Biochemist: The site on this bacterial glyoxalase/bleomycin resistance protein/dioxygenase mixes aromatic and aliphatic side chains on strands with charged groups and exposed backbone. How does a helical minibinder cover the greasy parts while satisfying the polar ones?

The target sequence is: MIGYITLGSNDIDRAGAFYEQIFKIMDVKKIFTDERSIAWAKDKKSVIFTIIRPYNGEMASVGNGTMVALQASSKQQVDQLYAKSLALGASDEGAPGIRSGGFYCAYIRDLDGNKLNFHFNPNAS

The starting binder is: SREVSRILQEILRNALTPEEAERVIERLRRNFSLSQIAEVLKDSKIQEQFRNLFNEGDSEEDIARVLMVHLMIRFQ

The two are predicted to dock like this:
């Protein structure tokens, strides 16, 4: 039911390079690039993940309590995404581990402060 | 409308027939002007991205959806 998501960036080339590396691990492909935006999707039927420079020209900001949770394919992929994110300059918001409810989760903030979760449900595999 | 449909079909000739391209343009026109659609389709960087993105296995519905999202992001 989610068609697409936009996250703000103050440097879309830098953010684009970051998400290209993250989505390479997840086999998620870039589907278009515009002067003000870059977009990725798993396939043409999936949610479209977009980074944008704000239309109004103001600095991008992050809403308190906003987080995008990305479903990983394994615990190993959660570790890989977390480690890659930190290597690319992301902020640590929670190292990989089992959380309440049994999900294996890690948390970071991207280079513009947007919060992400990487998770895997071991009971689904 | 016919000219814009022809441009789309030329970009995506491995994915759309002329009739399918016409239907895609008619769908996009529900929300965007022909000049807005043409602006996107005439951008050489976007043309190259779409040639690399879409192939004969993609439905006209999926192609239209991706193009619609691009237009929504560009013109909001």
């Amino acid at each position: 039911m989610i068609g697409y998501i936009t996250l703000g960036s103050n440097d879309i080339d830098r953010a684009g390079a970051f998400y290209e590396q993250i989505f390479k691990i997840m086999d998620v492909k870039k589907i278009f690039t515009d002067e003000r935006s870059i977009a990725w999707a798993k396939d043409k039927k999936s949610v479209i993940f977009t980074i944008i420079r704000p239309y109004n020209g103001e600095m991008a900001s992050v809403g308190n309590g906003t987080m995008v949770a990305l479903q990983a394919s394994s615990k190993q992929q959660v570790d890989q995404l977390y480690a890659k994110s930190l290597a690319l300059g992301a902020s640590d918001e929670g190292a990989p581990g089992i959380r309440s409810g049994g999900f294996y989760c890690a948390y970071i903030r991207d280079l513009d402060g947007n919060k992400l979760n990487f998770h895997f449900n071991p009971n689904a595999s | 409308s016919r000219e814009v449909s022809r441009i789309l079909q030329e970009i995506l000739r491995n994915a759309l027939t002329p009739e399918e391209a016409e239907r895609v343009i008619e769908r996009l026109r529900r929300n965007f002007s022909l000049s807005q659609i043409a602006e996107v389709l005439k951008d050489s960087k976007i043309q190259e991205q779409f040639r690399n993105l879409f192939n004969e296995g993609d439905s006209e519905e999926d192609i239209a959806r991706v193009l619609m999202v691009h237009l929504m992001i560009r013109f909001q």

Structural biologist: Every structure and every verdict on binding here comes from computation, with nothing measured. Each variant is compared with the template, the best design up to that point.

Biochemist: Take Gln76Asn, at the binder's C-terminus.

Structural biologist: Predicted binding is essentially unchanged, so the template stays. Gln76 only grazes the target's Tyr4, Arg36 and Tyr55. The shorter amide still brushes Arg36 and Tyr55, and apparently little is at stake.

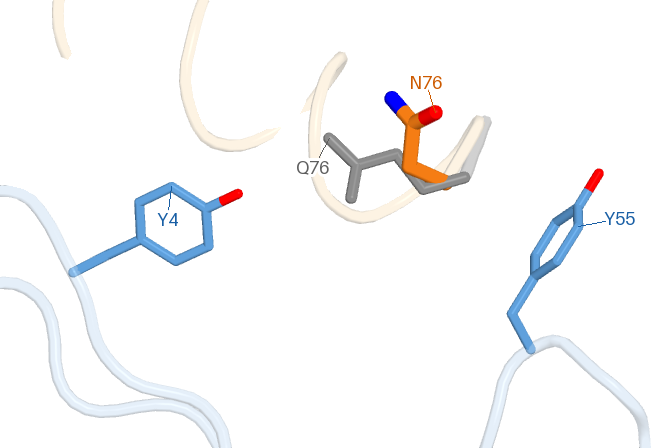
Gln76Asn near the target's Tyr4 and Tyr55, with the old side chain gray, the new one orange and target residues blue. Dashes in these pictures mark polar contacts in a single prediction; the discussion ignores those that don't recur across predictions.

Biochemist: What about Ile46Lys, in helix 4?

Structural biologist: It is predicted to boost binding and becomes the template. Isoleucine hardly reaches the target's Thr33, whereas lysine hydrogen-bonds to that residue's backbone. A long, flexible donor seems to suit this polar spot, even though the binder's Gln49 loses its packing against Thr33 and His70 its hydrogen bond to the target's Asp34.

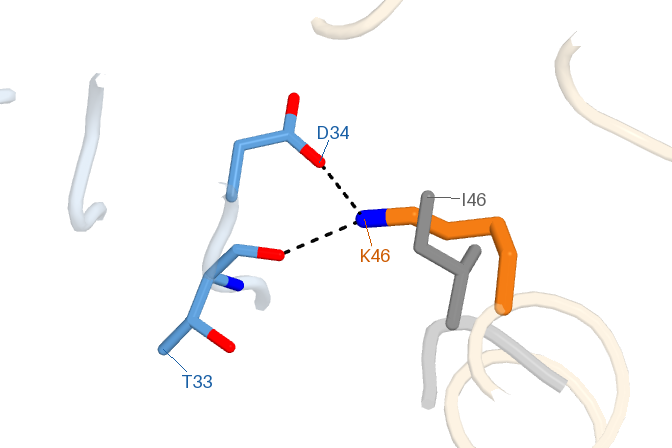
Ile46Lys beside the target's Thr33 and Asp34.

Biochemist: And Ser59Thr, in the loop before helix 5?

Structural biologist: The prediction holds level, and the substitution is not kept. Serine has only a glancing contact with the target's Lys45, and threonine has no lasting one.

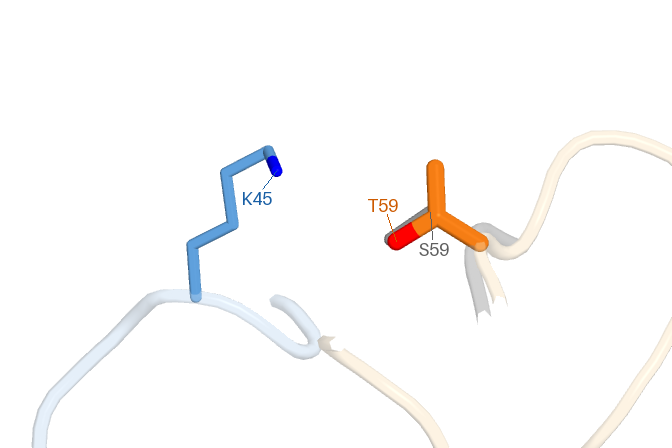
Ser59Thr near the target's Lys45.

Biochemist: How does Asp62Trp + Val66Phe, in helix 5, fare?

Structural biologist: Predicted binding is far weaker, and the template stands. Asp62 lies against the target's Lys44 and Lys45, forming a salt bridge with Lys45, while Val66 also rests on Lys44. The variant cannot be placed reliably on the target. Two large rings may crowd this region, but neither can be blamed individually.

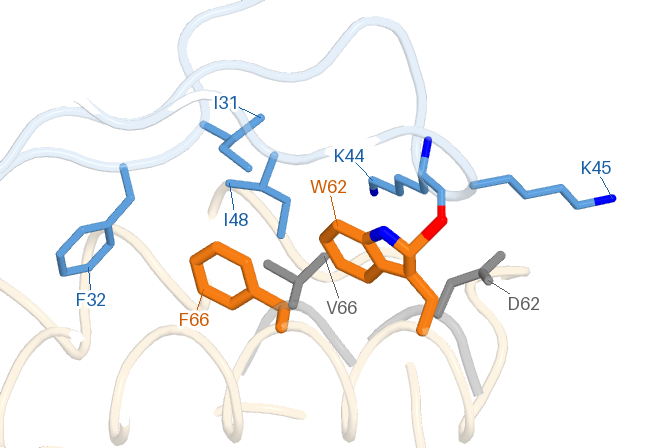
Asp62Trp + Val66Phe with the target's Ile31, Phe32, Lys44, Lys45 and Ile48.

Biochemist: What does Arg65Asn do, in the same helix?

Structural biologist: It is predicted to diminish binding and is dropped. Arginine hydrogen-bonds to the backbone of the target's Gly3, Lys44 and Ser46, while asparagine holds no steady contact. Its amide can donate hydrogen bonds too, but probably lacks the reach and spread of arginine's guanidinium.

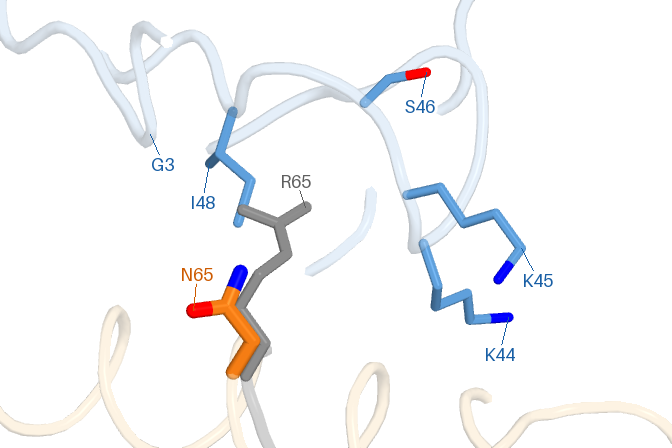
Arg65Asn among the target's Gly3, Lys44, Lys45, Ser46 and Ile48.

Biochemist: Consider Val66Ile + Phe75Met, both in helix 5.

Structural biologist: Predicted binding stays about the same, so neither carries forward. Ile66 keeps valine's contact with the target's Lys44 and extends to Phe32, while Met75 skims Tyr55 as phenylalanine does. The binder's Arg74 gains a salt bridge with Asp34, and Gln76 a backbone hydrogen bond to Arg36. Extra contacts evidently need not improve the prediction.

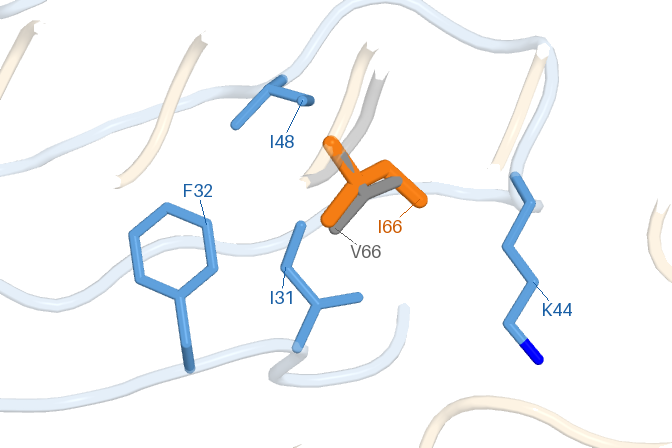
Val66Ile with the target's Ile31, Phe32, Lys44 and Ile48.

Biochemist: What happens with Asp62Lys?

Structural biologist: It is predicted to diminish binding sharply, and is set aside. The salt bridge to the target's Lys45 needs an acid, and no dependable binding mode emerges. A positive charge facing both Lys44 and Lys45 plausibly adds repulsion to the lost attraction.

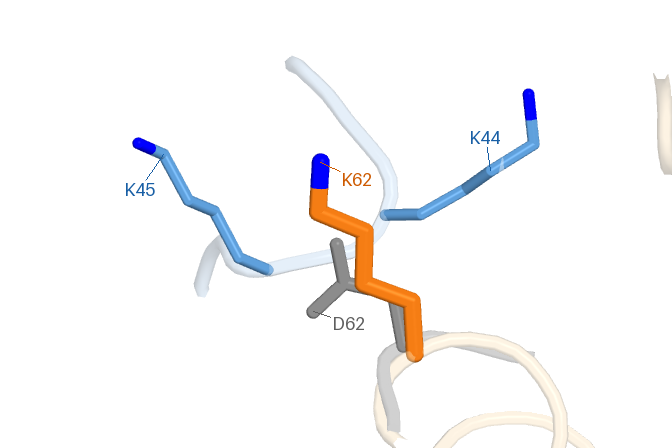
Asp62Lys beside the target's Lys44 and Lys45.

Biochemist: And Asn55Arg + Val66Ile, pairing a loop position with helix 5?

Structural biologist: There is no appreciable change in predicted binding, and the template remains. Asn55 just brushes the target's Lys44, and arginine finds no stable partner. Ile66 again adds Phe32, and the binder's Phe75 gains a backbone hydrogen bond to Tyr55, without evident benefit.

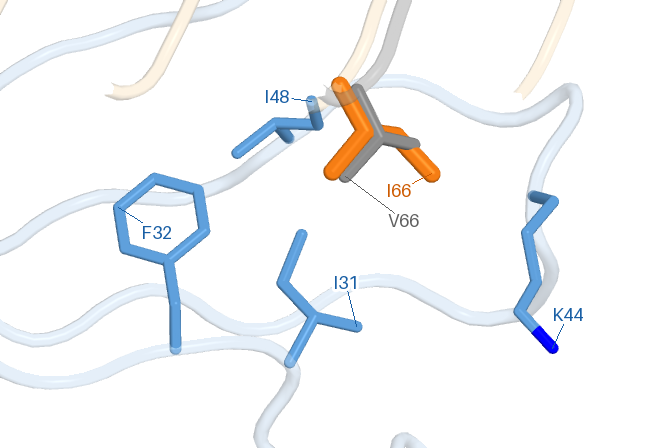
Val66Ile shown against the target's Ile31, Phe32, Lys44 and Ile48.

Biochemist: What about Arg74Phe, late in helix 5?

Structural biologist: Predicted binding is comparable, so arginine stays. In this template it only skirts the target's Asp34, Arg36 and Tyr55, and phenylalanine is similarly loose near Asp34 and Arg36. The binder's His70 recovers its hydrogen bond to Asp34. Tolerance of such different side chains suggests that position 74 contributes little.

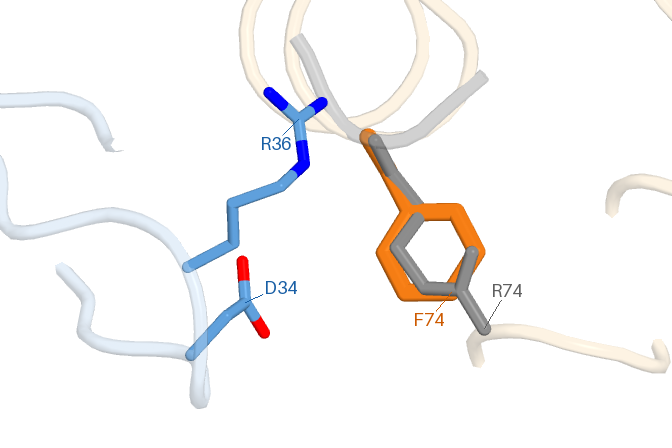
Arg74Phe near the target's Asp34 and Arg36.

Biochemist: How about Asp58Val, in the loop before helix 5?

Structural biologist: Much weaker binding is predicted, and the aspartate is retained. Asp58 nestles against the target's Lys44 and forms a salt bridge with it. With valine, the binder's placement becomes uncertain. Losing the charge pair is a likely cause, although a branched hydrophobic residue could also disturb the loop.

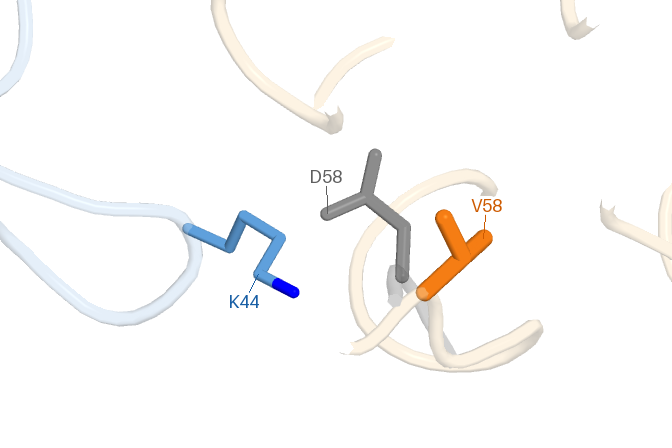
Asp58Val beside the target's Lys44.

Biochemist: And Phe75Leu?

Structural biologist: It leaves predicted binding much as it is and is not adopted. Either side chain makes only faint contact with the target's Tyr55. Elsewhere, the binder's Phe50 settles against Phe32 and Arg74 against Asp34, to no clear effect.

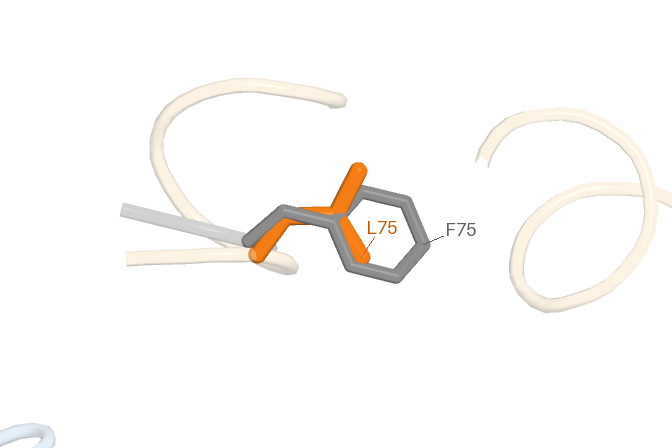
Phe75Leu, with no target residue close enough to be drawn.

Biochemist: What comes of Arg65Leu?

Structural biologist: Predicted binding is drastically weaker, with no trustworthy arrangement of the complex, so Arg65 stays. Leucine's side chain cannot hydrogen-bond to the backbone of the target's Gly3, Lys44 or Ser46. Taken with asparagine's smaller setback, this suggests that both polarity and length matter here.

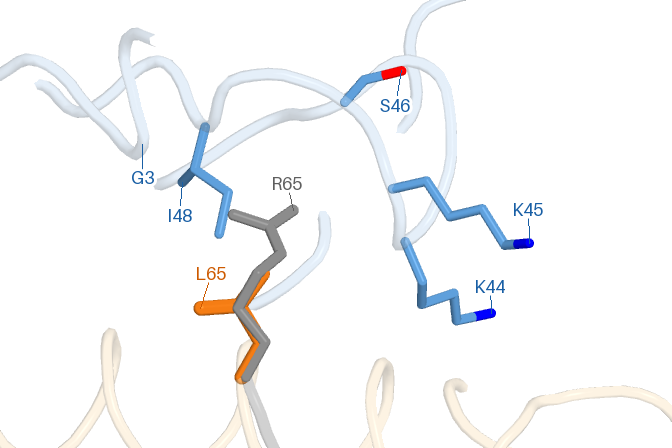
Arg65Leu among the target's Gly3, Lys44, Lys45, Ser46 and Ile48.

Biochemist: What about Val66Leu?

Structural biologist: The prediction is about even, and valine remains. Leucine keeps the contact with the target's Lys44 and adds Ile48. The binder's Phe50 and Leu53 now meet Phe32, while Gln49 and Ile73 leave it, and Asp62 stops resting on Lys44. These gains and losses may simply cancel.

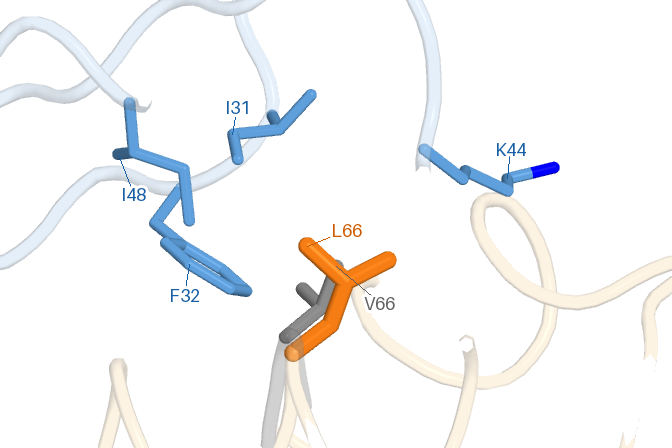
Val66Leu with the target's Ile31, Phe32, Lys44 and Ile48.

Biochemist: And His70Tyr, midway along helix 5?

Structural biologist: Predicted binding is stronger, making this the template. Histidine lies against the target's Phe32. Tyrosine keeps that contact, extends over Asp34 and hydrogen-bonds to it. A longer ring tipped with a hydroxyl seems well matched to an aromatic surface with an acid nearby.

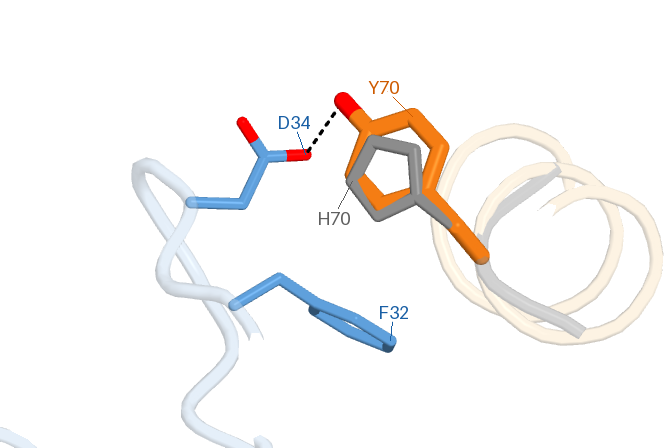
His70Tyr beside the target's Phe32 and Asp34.

Biochemist: How does Arg74Lys fare?

Structural biologist: Predicted binding is effectively the same, so the template holds. In the Tyr70 template, Arg74 forms a salt bridge with the target's Asp34. Lysine preserves it, as one might expect of another long cation.

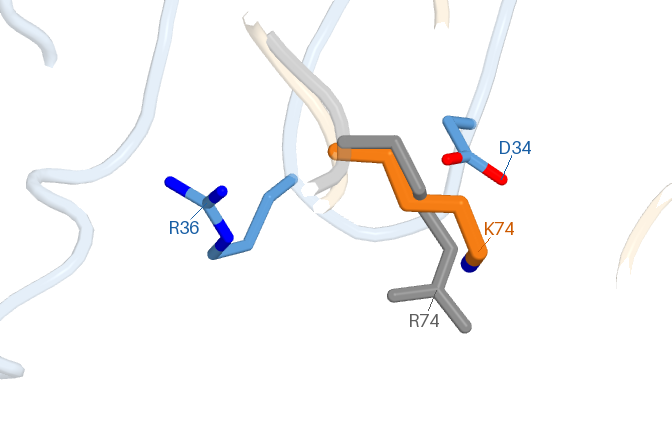
Arg74Lys near the target's Asp34 and Arg36.

Biochemist: What about Asp62Thr + Val69Ile, both in helix 5?

Structural biologist: The pair has little effect on predicted binding and is not kept. Thr62 still touches the target's Lys44 but gives up Lys45 and the salt bridge. Ile69 covers Tyr4 and Ile48 as valine does. The binder's Val66 gains Phe32, Arg74 gains a backbone hydrogen bond to Arg36, and Gln49 loses its hydrogen bond to Thr33.

So the Lys45 salt bridge looks dispensable, at least alongside Ile69. The earlier setbacks at position 62 may owe more to bulk or positive charge.

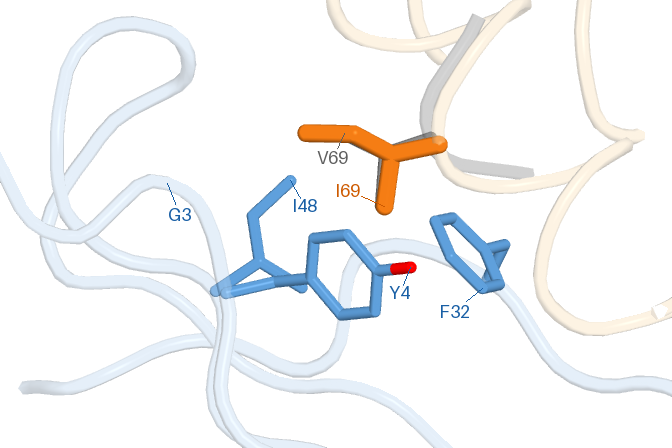
Val69Ile with the target's Gly3, Tyr4, Phe32 and Ile48.

Biochemist: And the binder's Lys45Ser + Met72Arg, in helices 4 and 5?

Structural biologist: Together they are predicted to boost binding, and both enter the template. Position 45 has no persistent target contact before or after. Met72 lies against the target's Tyr4, which arginine only grazes. The binder's Gln49 also loses its hydrogen bond to Thr33, and Ile73 its contact with Phe32. The contacts do not explain the gain, and neither substitution can be credited alone.

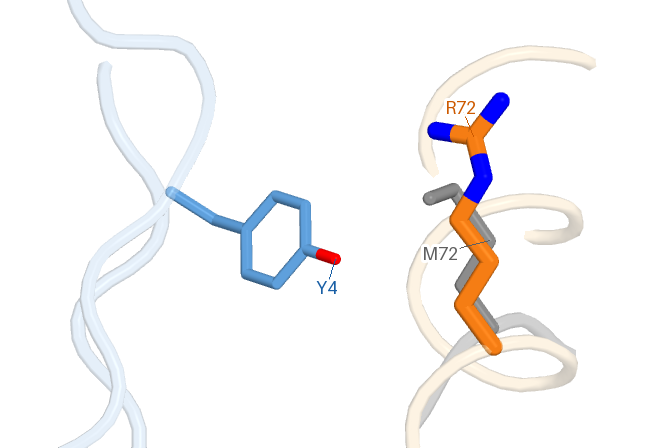
Met72Arg near the target's Tyr4.

Biochemist: Which design comes out best overall?

Structural biologist: The one carrying Lys45Ser + Ile46Lys + His70Tyr + Met72Arg. Its predicted binding is far stronger than the starting binder's, and its interface is modelled with confidence. In that final model, Lys46 also forms a salt bridge with the target's Asp34, and Gln49 does hydrogen-bond to the Thr33 backbone.

Its sequence is: SREVSRILQEILRNALTPEEAERVIERLRRNFSLSQIAEVLKDSSKQEQFRNLFNEGDSEEDIARVLMVYLRIRFQ

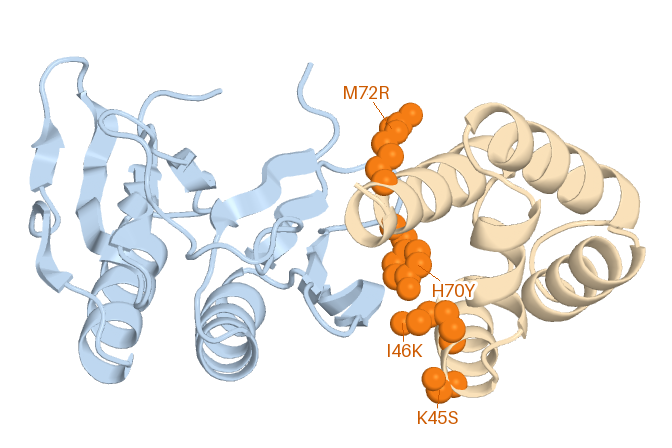
The final complex, with the target pale blue, the binder pale orange and the side chains that differ from the start as orange spheres.

Biochemist: So what does this target want from a binder?

Structural biologist: The predictions favor polar anchors around a hydrophobic patch. The binder's Arg65 supplies a long donor for the backbone of the target's Gly3, Lys44 and Ser46, and Asp58 supplies an acid for Lys44. Along the target's Phe32, Thr33 and Asp34, they favor lysine at binder position 46 and tyrosine at 70.

Aliphatic residues do much of the modelled packing: Leu53 against the target's Ile31 and Lys44, Val66 against Lys44, Val69 against Tyr4 and Ile48, and Ile73 against Tyr4, Thr6 and Thr50. Positions 53 and 73 are untested, and modest enlargement at 66 or 69 shows no predicted benefit. Position 62 appears to suit a small acidic or polar residue, while 59 and 74 to 76 tolerate the changes tried. Ser45 and Arg72 are supported only as a pair.

The predictions argue against a positive charge at 62, large aromatics at 62 and 66 together, a hydrophobic replacement for Asp58, and a shorter or nonpolar replacement for Arg65.